# Nanobody substitutions against a phage protein

Target, a phage protein from bacteria: MLDPRECILYSGGAAGTETCFGATAEAYGLQEVNYSFEGHQVERMRGVRVLTSEELALKDVSLTYVSRLMNRQYTRAPLFRKVLQSICWQVSSGHEVFVVGEVMEDGTVKGGTGWGAEFAKICNKPLFVFDQVKNGWFRWEQDAWLPEAAPRITHRHFTATGTRFIEDSGKAAIEALFARSFSR

Starting nanobody (both chains are numbered sequentially): QVQLVESGGGLVQAGGSLRLSCTASGYTFGIVETAWYRQAPGKERELVAAISSSGITMYADSVKGRFTISRDNTKNTVSLQMDSLKPEDTAVYYCNAFSIEDDDLDYEEFWGQGTQVTVSS

Here is the predicted structure of the unmutated complex.
Amino acid sequence: MLDPRECILYSGGAAGTETCFGATAEAYGLQEVNYSFEGHQVERMRGVRVLTSEELALKDVSLTYVSRLMNRQYTRAPLFRKVLQSICWQVSSGHEVFVVGEVMEDGTVKGGTGWGAEFAKICNKPLFVFDQVKNGWFRWEQDAWLPEAAPRITHRHFTATGTRFIEDSGKAAIEALFARSFSR
Amino acid sequence: QVQLVESGGGLVQAGGSLRLSCTASGYTFGIVETAWYRQAPGKERELVAAISSSGITMYADSVKGRFTISRDNTKNTVSLQMDSLKPEDTAVYYCNAFSIEDDDLDYEEFWGQGTQVTVSS
């Protein structure tokens, strides 16, 4: 069983999934690193690390490649580009990746979260998605999403990201994940 | 198809205020980001401020603390409140939006026609 005081959650402090993960991590006594960028108004300030434009741009090669793998365009929208760059920083930092979102028919995750999930796949990191539509956890293994009944956090350094539009089922899934993973 | 119409431009003295509005029409439910750009004579178009559908904002350094971007989803309107205006803020201001469909496979970019802002010294 991991000691929560030795664990770090890497996220972005965004509304929805990331705030829910951050609030839950704080309640269990974990440390946080929340990547952000200049001009960004974040909801969650605990452990904020403001990335420079130069630091964000380090992810452009990876995001170009991941975009191609997903058959998606790497956006020209300035704010969305910075959000994607910061998500890649989040995923780069953790050894396990937990996501709340929706797995699409093509196997990618919906929205900007999908770039983070796809990047985790090519980094060969343990990757779990709670799909709010299917109402269940899935684990990425052997190039497929396999049903996962009750994932646990097993690495001291882990990443969490996900949809801004978290539902009660997603919130409950996050709370249950931490309860299974840590003694209270 | 999304159409963007800017309003609120005009002539104002330095230190004054203006409020620009960008109203979207057509199939607006897919808009994920709206931004204001400006282009001064002889200069390249530059980002001024942006706002996401979830309310995340960013600003150019030159306007931080003076300009405020906001969104009204019920009216499909994004506004730019411009306070403490300076002569160097003189430019044509353009509304820009990005729209996506549910599958996140294609992004469409839309531009307004622009509205002139002139700040006299």

None of these binders has been made or assayed; their structures and binding effects are all predictions.

## Tyr59Leu, Asp104Ala and Glu109Arg

In the starting nanobody, CDR2 residue Tyr59 grazes target Gly39. In CDR3, Asp104 rests against target Gly111 and Glu109 forms a salt bridge with target Arg76. The candidate underperforms badly in silico and has no reliable binding pose. Placing a positive charge opposite Arg76 is a plausible cause, though the substitutions are not separated.

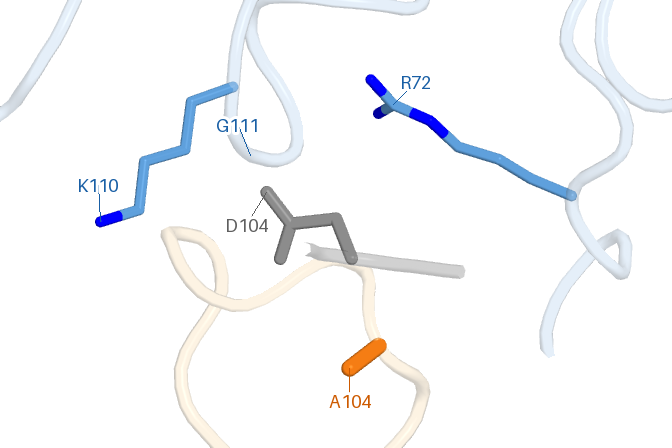
Asp104Ala is shown near target Arg72, Lys110 and Gly111, with the old side chain gray, the new one orange and target residues blue. These views use one predicted model apiece and draw its polar contacts as dashes; only those that persist from model to model count as bonds in the text.

## Thr57Ile, Met58Lys, Phe98Leu and Leu105Gly

Thr57 (CDR2) brushes target Gly39, His40, Gln41 and Leu79, while Met58 lies against target Gly39, Leu79 and Lys82. In CDR3, Phe98 contacts target Arg76 and Ala77, and Leu105 skims target Arg72 and Gln73. The combination is computed to be strongly unfavorable, with no dependable placement. Among several possible causes, Lys58 may be repelled by target Lys82.

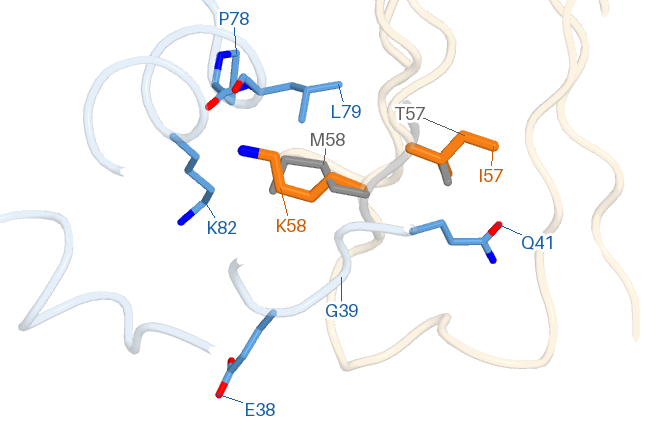
Met58Lys and Thr57Ile are overlaid on the parent pose near target Gly39, Gln41, Leu79 and Lys82.

## Met58Phe

This substitution puts an aromatic ring where methionine meets target Gly39, Leu79 and Lys82. The candidate is a poorer predicted binder, and its pose is uncertain. Both side chains are hydrophobic, so shape probably matters: a broad, rigid ring may fit less well than an aliphatic chain.

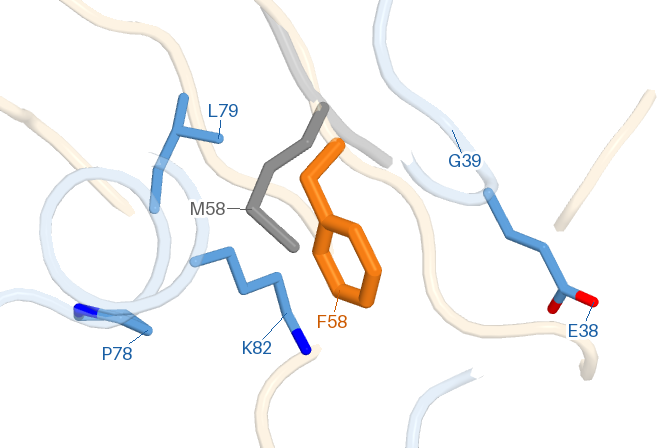
Met58Phe is shown beside target Gly39, Pro78, Leu79 and Lys82.

## Ile56Val, Asp102Tyr and Leu105Ala

Ile56 (CDR2) sits against target His40 and Leu79. In CDR3, Asp102 has no lasting contact and Leu105 only skims the target. The candidate underperforms in silico, without a trustworthy pose. Shortening residue 56 could loosen its packing, but the contacts do not identify a cause.

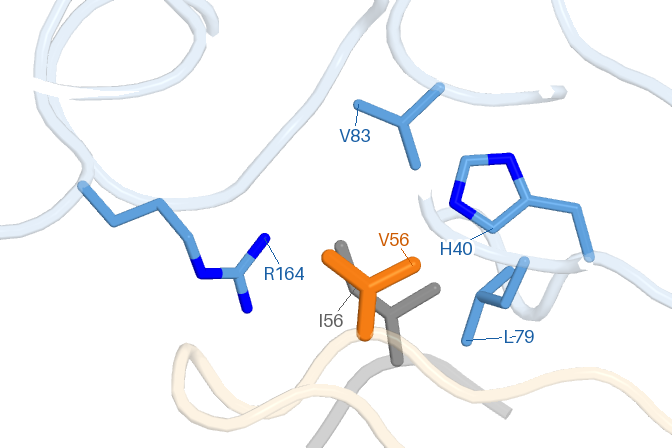
Ile56Val is shown with target His40, Leu79, Val83 and Arg164.

## Ser52Tyr, Asp103Val, Asp104Ile and Glu109Ile

Ser52 (CDR2) lightly touches target Leu79. Asp103 has no stable partner, Asp104 meets target Gly111, and Glu109 pairs with target Arg76. The result is a much poorer predicted binder with no settled orientation. Tyrosine may crowd Leu79, and stripping acidic groups from CDR3 probably suits this basic surface poorly.

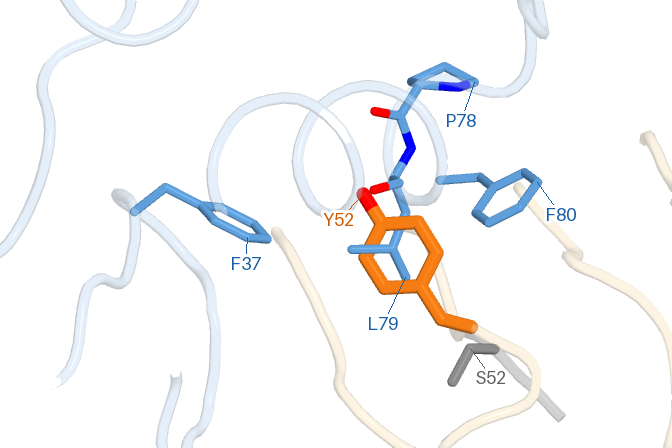
Ser52Tyr is overlaid on the parent pose near target Phe37, Pro78, Leu79 and Phe80.

## Ala50Leu, Thr57Ser and Met58Pro

Ala50 and Met58 both contact target Leu79, which Thr57 also brushes. Altering these CDR2 positions together is computed to be highly unfavorable, and no convincing complex emerges. Leucine may overfill the space at 50, or proline may distort the strand at 58.

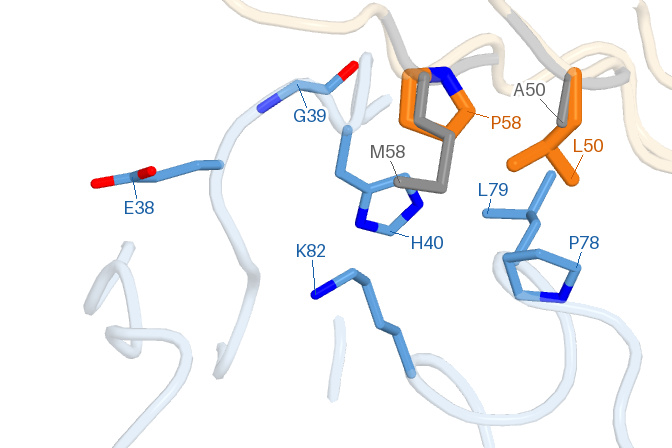
Met58Pro and Ala50Leu are overlaid on the parent pose near target Gly39, Pro78, Leu79 and Lys82.

## Glu33Pro, Phe98Ser and Asp103Phe

Glu33 (CDR1) lies against target Ala77 and Leu79 and hydrogen-bonds to the backbone of target Leu79 and Phe80. Phe98 covers target Arg76 and Ala77, while Asp103 has no steady partner. The candidate underperforms by a wide margin in silico and cannot be placed reliably. Proline cannot reproduce the glutamate's bonds, and serine offers far less packing surface than phenylalanine; either could contribute.

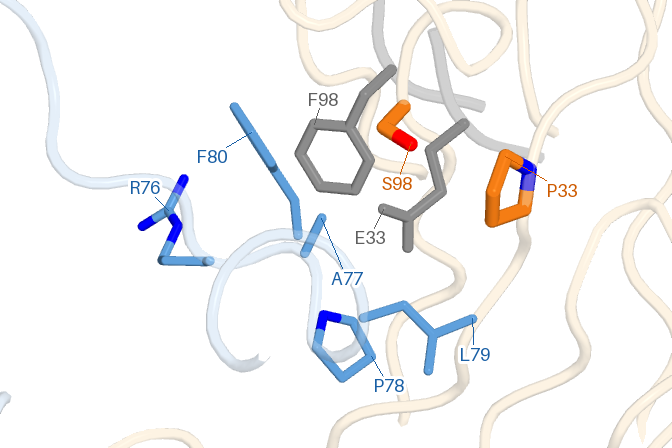
Glu33Pro and Phe98Ser are shown along target Arg76 to Phe80.

## Glu33Val, Thr57Ile and Tyr59Asn

Glu33 bonds to the target backbone, whereas Thr57 and Tyr59 make only glancing contacts around target Gly39. This candidate is a far poorer predicted binder, again with an unresolved pose. Loss of the glutamate's carboxylate is a likely factor.

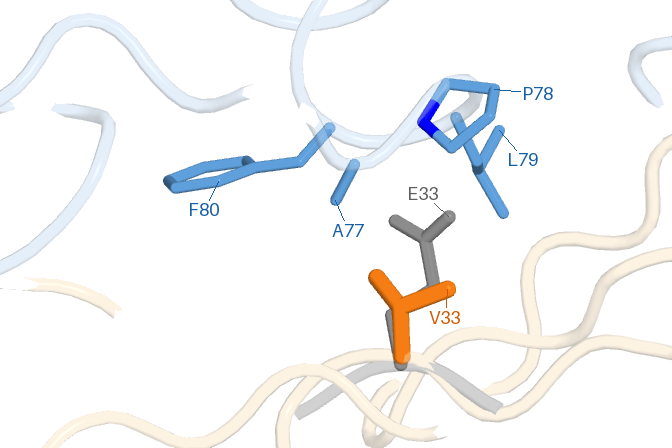
Glu33Val is overlaid on the parent pose beside target Ala77 to Phe80.

## Glu33Met

Here only Glu33, the partner of the target's Leu79 and Phe80 backbone, changes. The substitution is computed to be strongly unfavorable and leaves no credible pose. Methionine has similar reach but no carboxylate, which suggests that packing alone is insufficient. These target residues lie near the start of a helix, where free backbone NH groups typically welcome an acidic side chain.

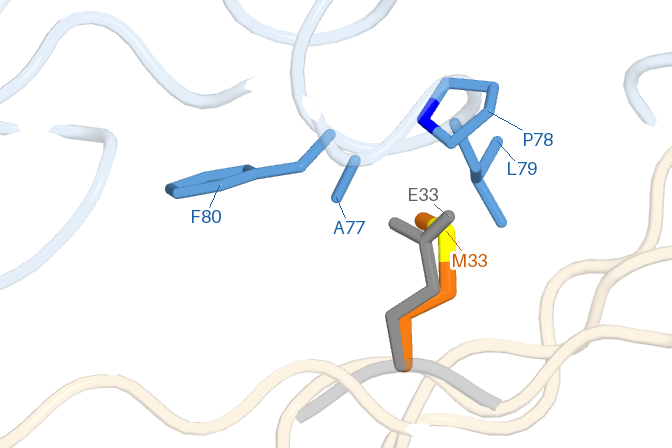
Glu33Met is overlaid on the parent pose beside target Ala77 to Phe80.

## Glu33Phe, Ser54Phe, Phe98Tyr and Leu105Ser

Glu33 and Phe98 engage the target stretch from Arg76 to Phe80. Ser54 (CDR2) grazes target Arg164, and Leu105 skims target Arg72 and Gln73. In silico, the candidate underperforms severely, with no dependable pose. Losing Glu33 could account for this, so little can be concluded about the other substitutions.

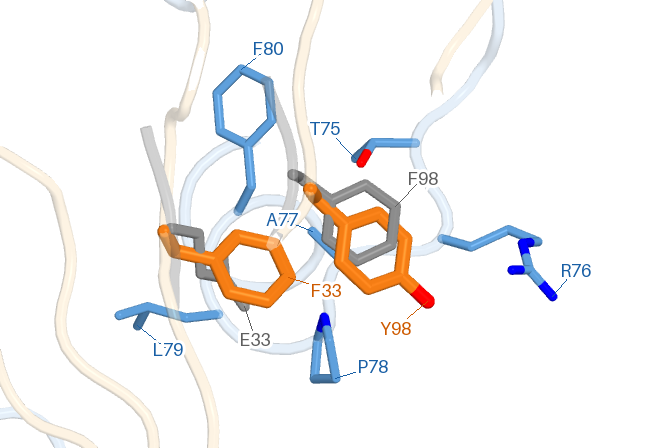
Glu33Phe and Phe98Tyr are overlaid on the parent pose along target Thr75 to Phe80.

## Thr57Ile

Thr57, loosely touching target Gly39, His40, Gln41 and Leu79, now changes alone. The candidate greatly outperforms the start in silico and becomes the parent sequence. Ile57 nestles against target Gln41, their backbones form a hydrogen bond, and the backbone of binder Gly55 gains a bond to target Arg164. Isoleucine favors extended strands and may seat CDR2 more snugly. The earlier candidates containing it probably suffered from their other substitutions.

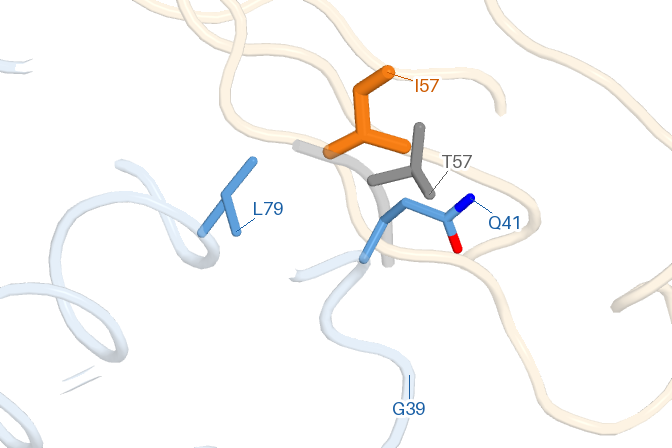
Thr57Ile is shown with target Gly39, Gln41 and Leu79.

## Ala50Val, Ser54Lys, Gly55Ser and Glu109Gln

In the parent sequence, Ala50 contacts target Leu79, and the backbones of Ser54 and Gly55 bond to target Arg164. Ser54 also meets target Phe165, while Glu109 now only grazes target Arg76. The set is computed to be very unfavorable, with no reliable placement. Lys54 may repel Arg164, and replacing glycine may strain the CDR2 turn.

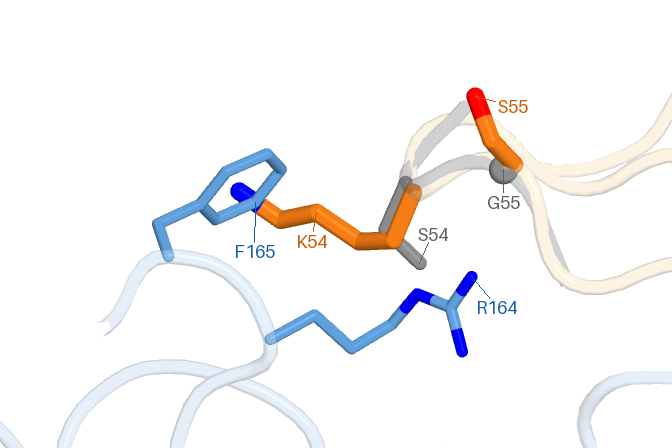
Ser54Lys and Gly55Ser are overlaid on the parent pose near target Arg164 and Phe165.

## Phe29Ser, Ile57Thr and Met58Leu

Phe29 (CDR1) has no persistent target contact. Ile57 engages target Gln41, and Met58 now lies against target Phe37, Leu79 and Lys82. The candidate is a much poorer predicted binder than the parent sequence. Leu58 contacts target Gly39, Leu79 and Lys82, Ser29 makes no stable contact, and Thr57 loses the Gln41 bond. Binder Ser54, Gly55 and Ile56 lose their respective contacts with target Phe165, Arg164 and Val83. The reversion at 57 probably undoes the earlier seating of CDR2.

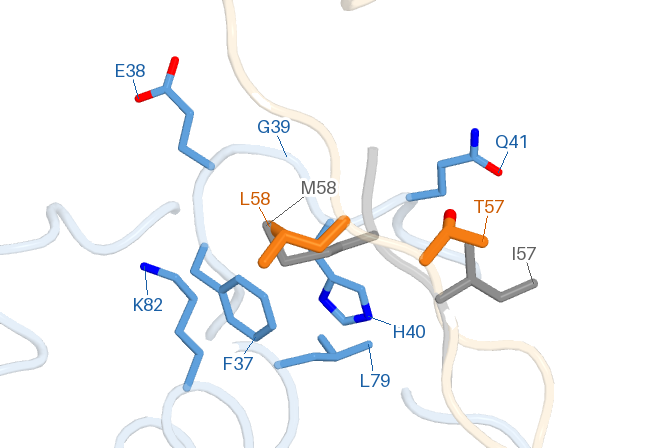
Met58Leu and Ile57Thr are shown near target Phe37, Gly39, Gln41, Leu79 and Lys82.

## Ile56Asp, Ile57Thr and Met58Leu

Ile56 contacts target Leu79, Val83 and Arg164, Ile57 bonds to target Gln41, and Met58 meets target Phe37, Leu79 and Lys82. This candidate outperforms the parent sequence in silico and replaces it.

The pose shifts. Asp56 rests against target His40 and Leu79 and hydrogen-bonds to the backbone of target Gln41, while Thr57 pairs backbone to backbone with target Gly39. Leu58 contacts target Pro78, Leu79 and Lys82. Binder Glu33 and framework Leu47 also gain Pro78, and framework Lys64 forms a salt bridge with target Glu38, although Ser54 and Gly55 lose their hold around target Arg164. Asp56 plausibly offers another way to anchor CDR2, but the preceding candidate also differs at 29, so its contribution is not isolated.

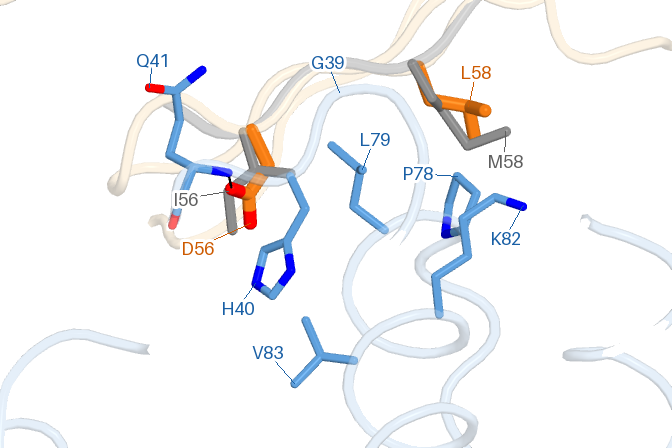
Ile56Asp and Met58Leu are shown near target His40, Gln41, Pro78, Leu79 and Lys82, with the old binder overlaid on the new pose.

## Glu33Leu, Leu58Ala, Phe98Tyr and Tyr107Arg

Glu33, Leu58 and Phe98 surround the target's Arg76 to Lys82 segment, and Tyr107 (CDR3) lies against target Phe80. The candidate is computed to be strongly unfavorable and lacks a trustworthy pose. It gives up Glu33's hydrogen bonds along with hydrophobic surface at 58 and 107, and any of these losses could matter.

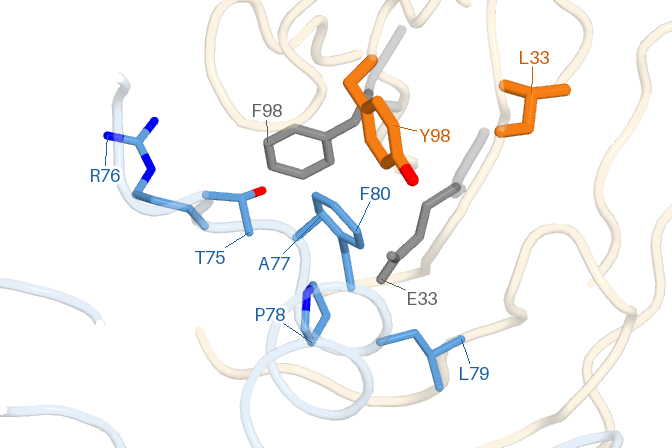
Glu33Leu and Phe98Tyr are overlaid on the parent pose along target Thr75 to Phe80.

## Val32Ile, Ser52Asn, Ser99Thr and Glu108Arg

Ser52 lightly touches target Leu79; Val32 (CDR1), Ser99 and Glu108 (both CDR3) have no steady target contacts. The candidate is a better predicted binder and becomes the parent sequence. Ile32 reaches target Phe80 and Asn52 settles against Leu79, while Thr99 and Arg108 still lack stable partners. Binder Ser54 gains a hydrogen bond to target Arg164, and binder Asp104 meets target Arg72 and bonds to the backbone of target Gly111. Slightly larger side chains at 32 and 52 may fill gaps, though neither is tried alone.

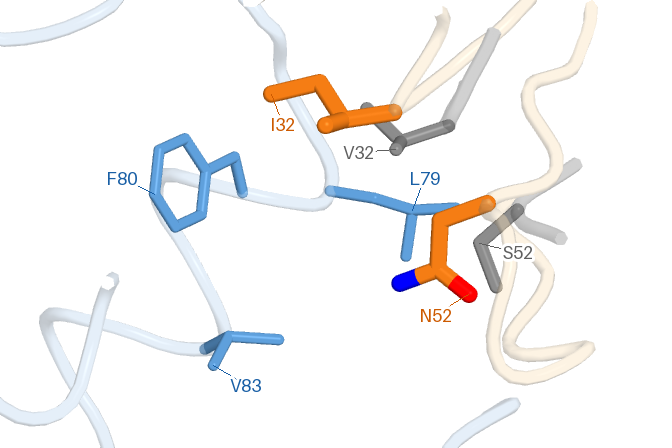
Ser52Asn and Val32Ile are shown with target Leu79, Phe80 and Val83.

## The resulting design

The best design overall: QVQLVESGGGLVQAGGSLRLSCTASGYTFGIIETAWYRQAPGKERELVAAINSSGDTLYADSVKGRFTISRDNTKNTVSLQMDSLKPEDTAVYYCNAFTIEDDDLDYREFWGQGTQVTVSS

It carries Val32Ile, Ser52Asn, Ile56Asp, Met58Leu, Ser99Thr and Glu108Arg, with threonine restored at 57. It far outperforms the start in silico, and its interface is modelled with confidence.

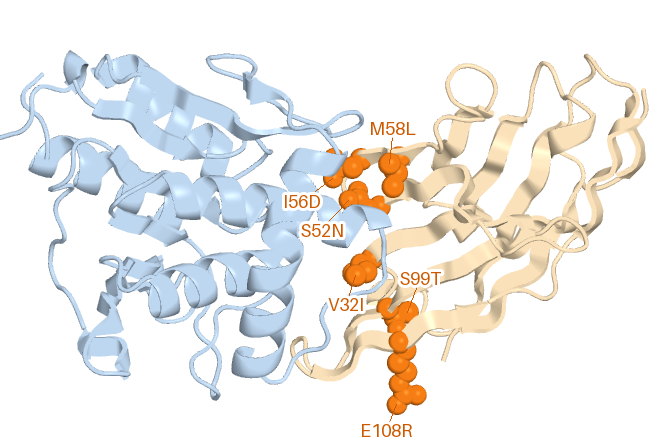
The final complex shows the target in pale blue, the binder in pale orange and side chains differing from the start as orange spheres.

## What the predictions favor

The predictions favor enclosing target Pro78, Leu79 and Phe80. Binder Glu33 is the best-supported requirement, with its carboxylate bonding to the backbone there. Around it, Leu47, a small Ala50, Asn52 and an aliphatic Leu58 cover Pro78 and Leu79, while Ile32, Ile100 and Tyr107 supply hydrophobic contact with Phe80. Phe98 lies across target Arg76 and Ala77.

CDR2 appears to benefit from hydrogen bonds to the target backbone at Gly39 to Gln41, through either Ile57 or the combination of Asp56, Thr57 and Leu58. At the edges, the modelled interface pairs binder Glu109 with target Arg76, Lys64 with Glu38, Ser54 with Arg164, and Asp104 with Arg72, Lys110 and Gly111.

Single substitutions argue against replacing Glu33 with a nonpolar residue or putting phenylalanine at 58. Combined substitutions suggest, less firmly, avoiding larger side chains at 50, proline at 58, positive charges at 54, 58 and 109, and the loss of acidic groups at 104 and 109.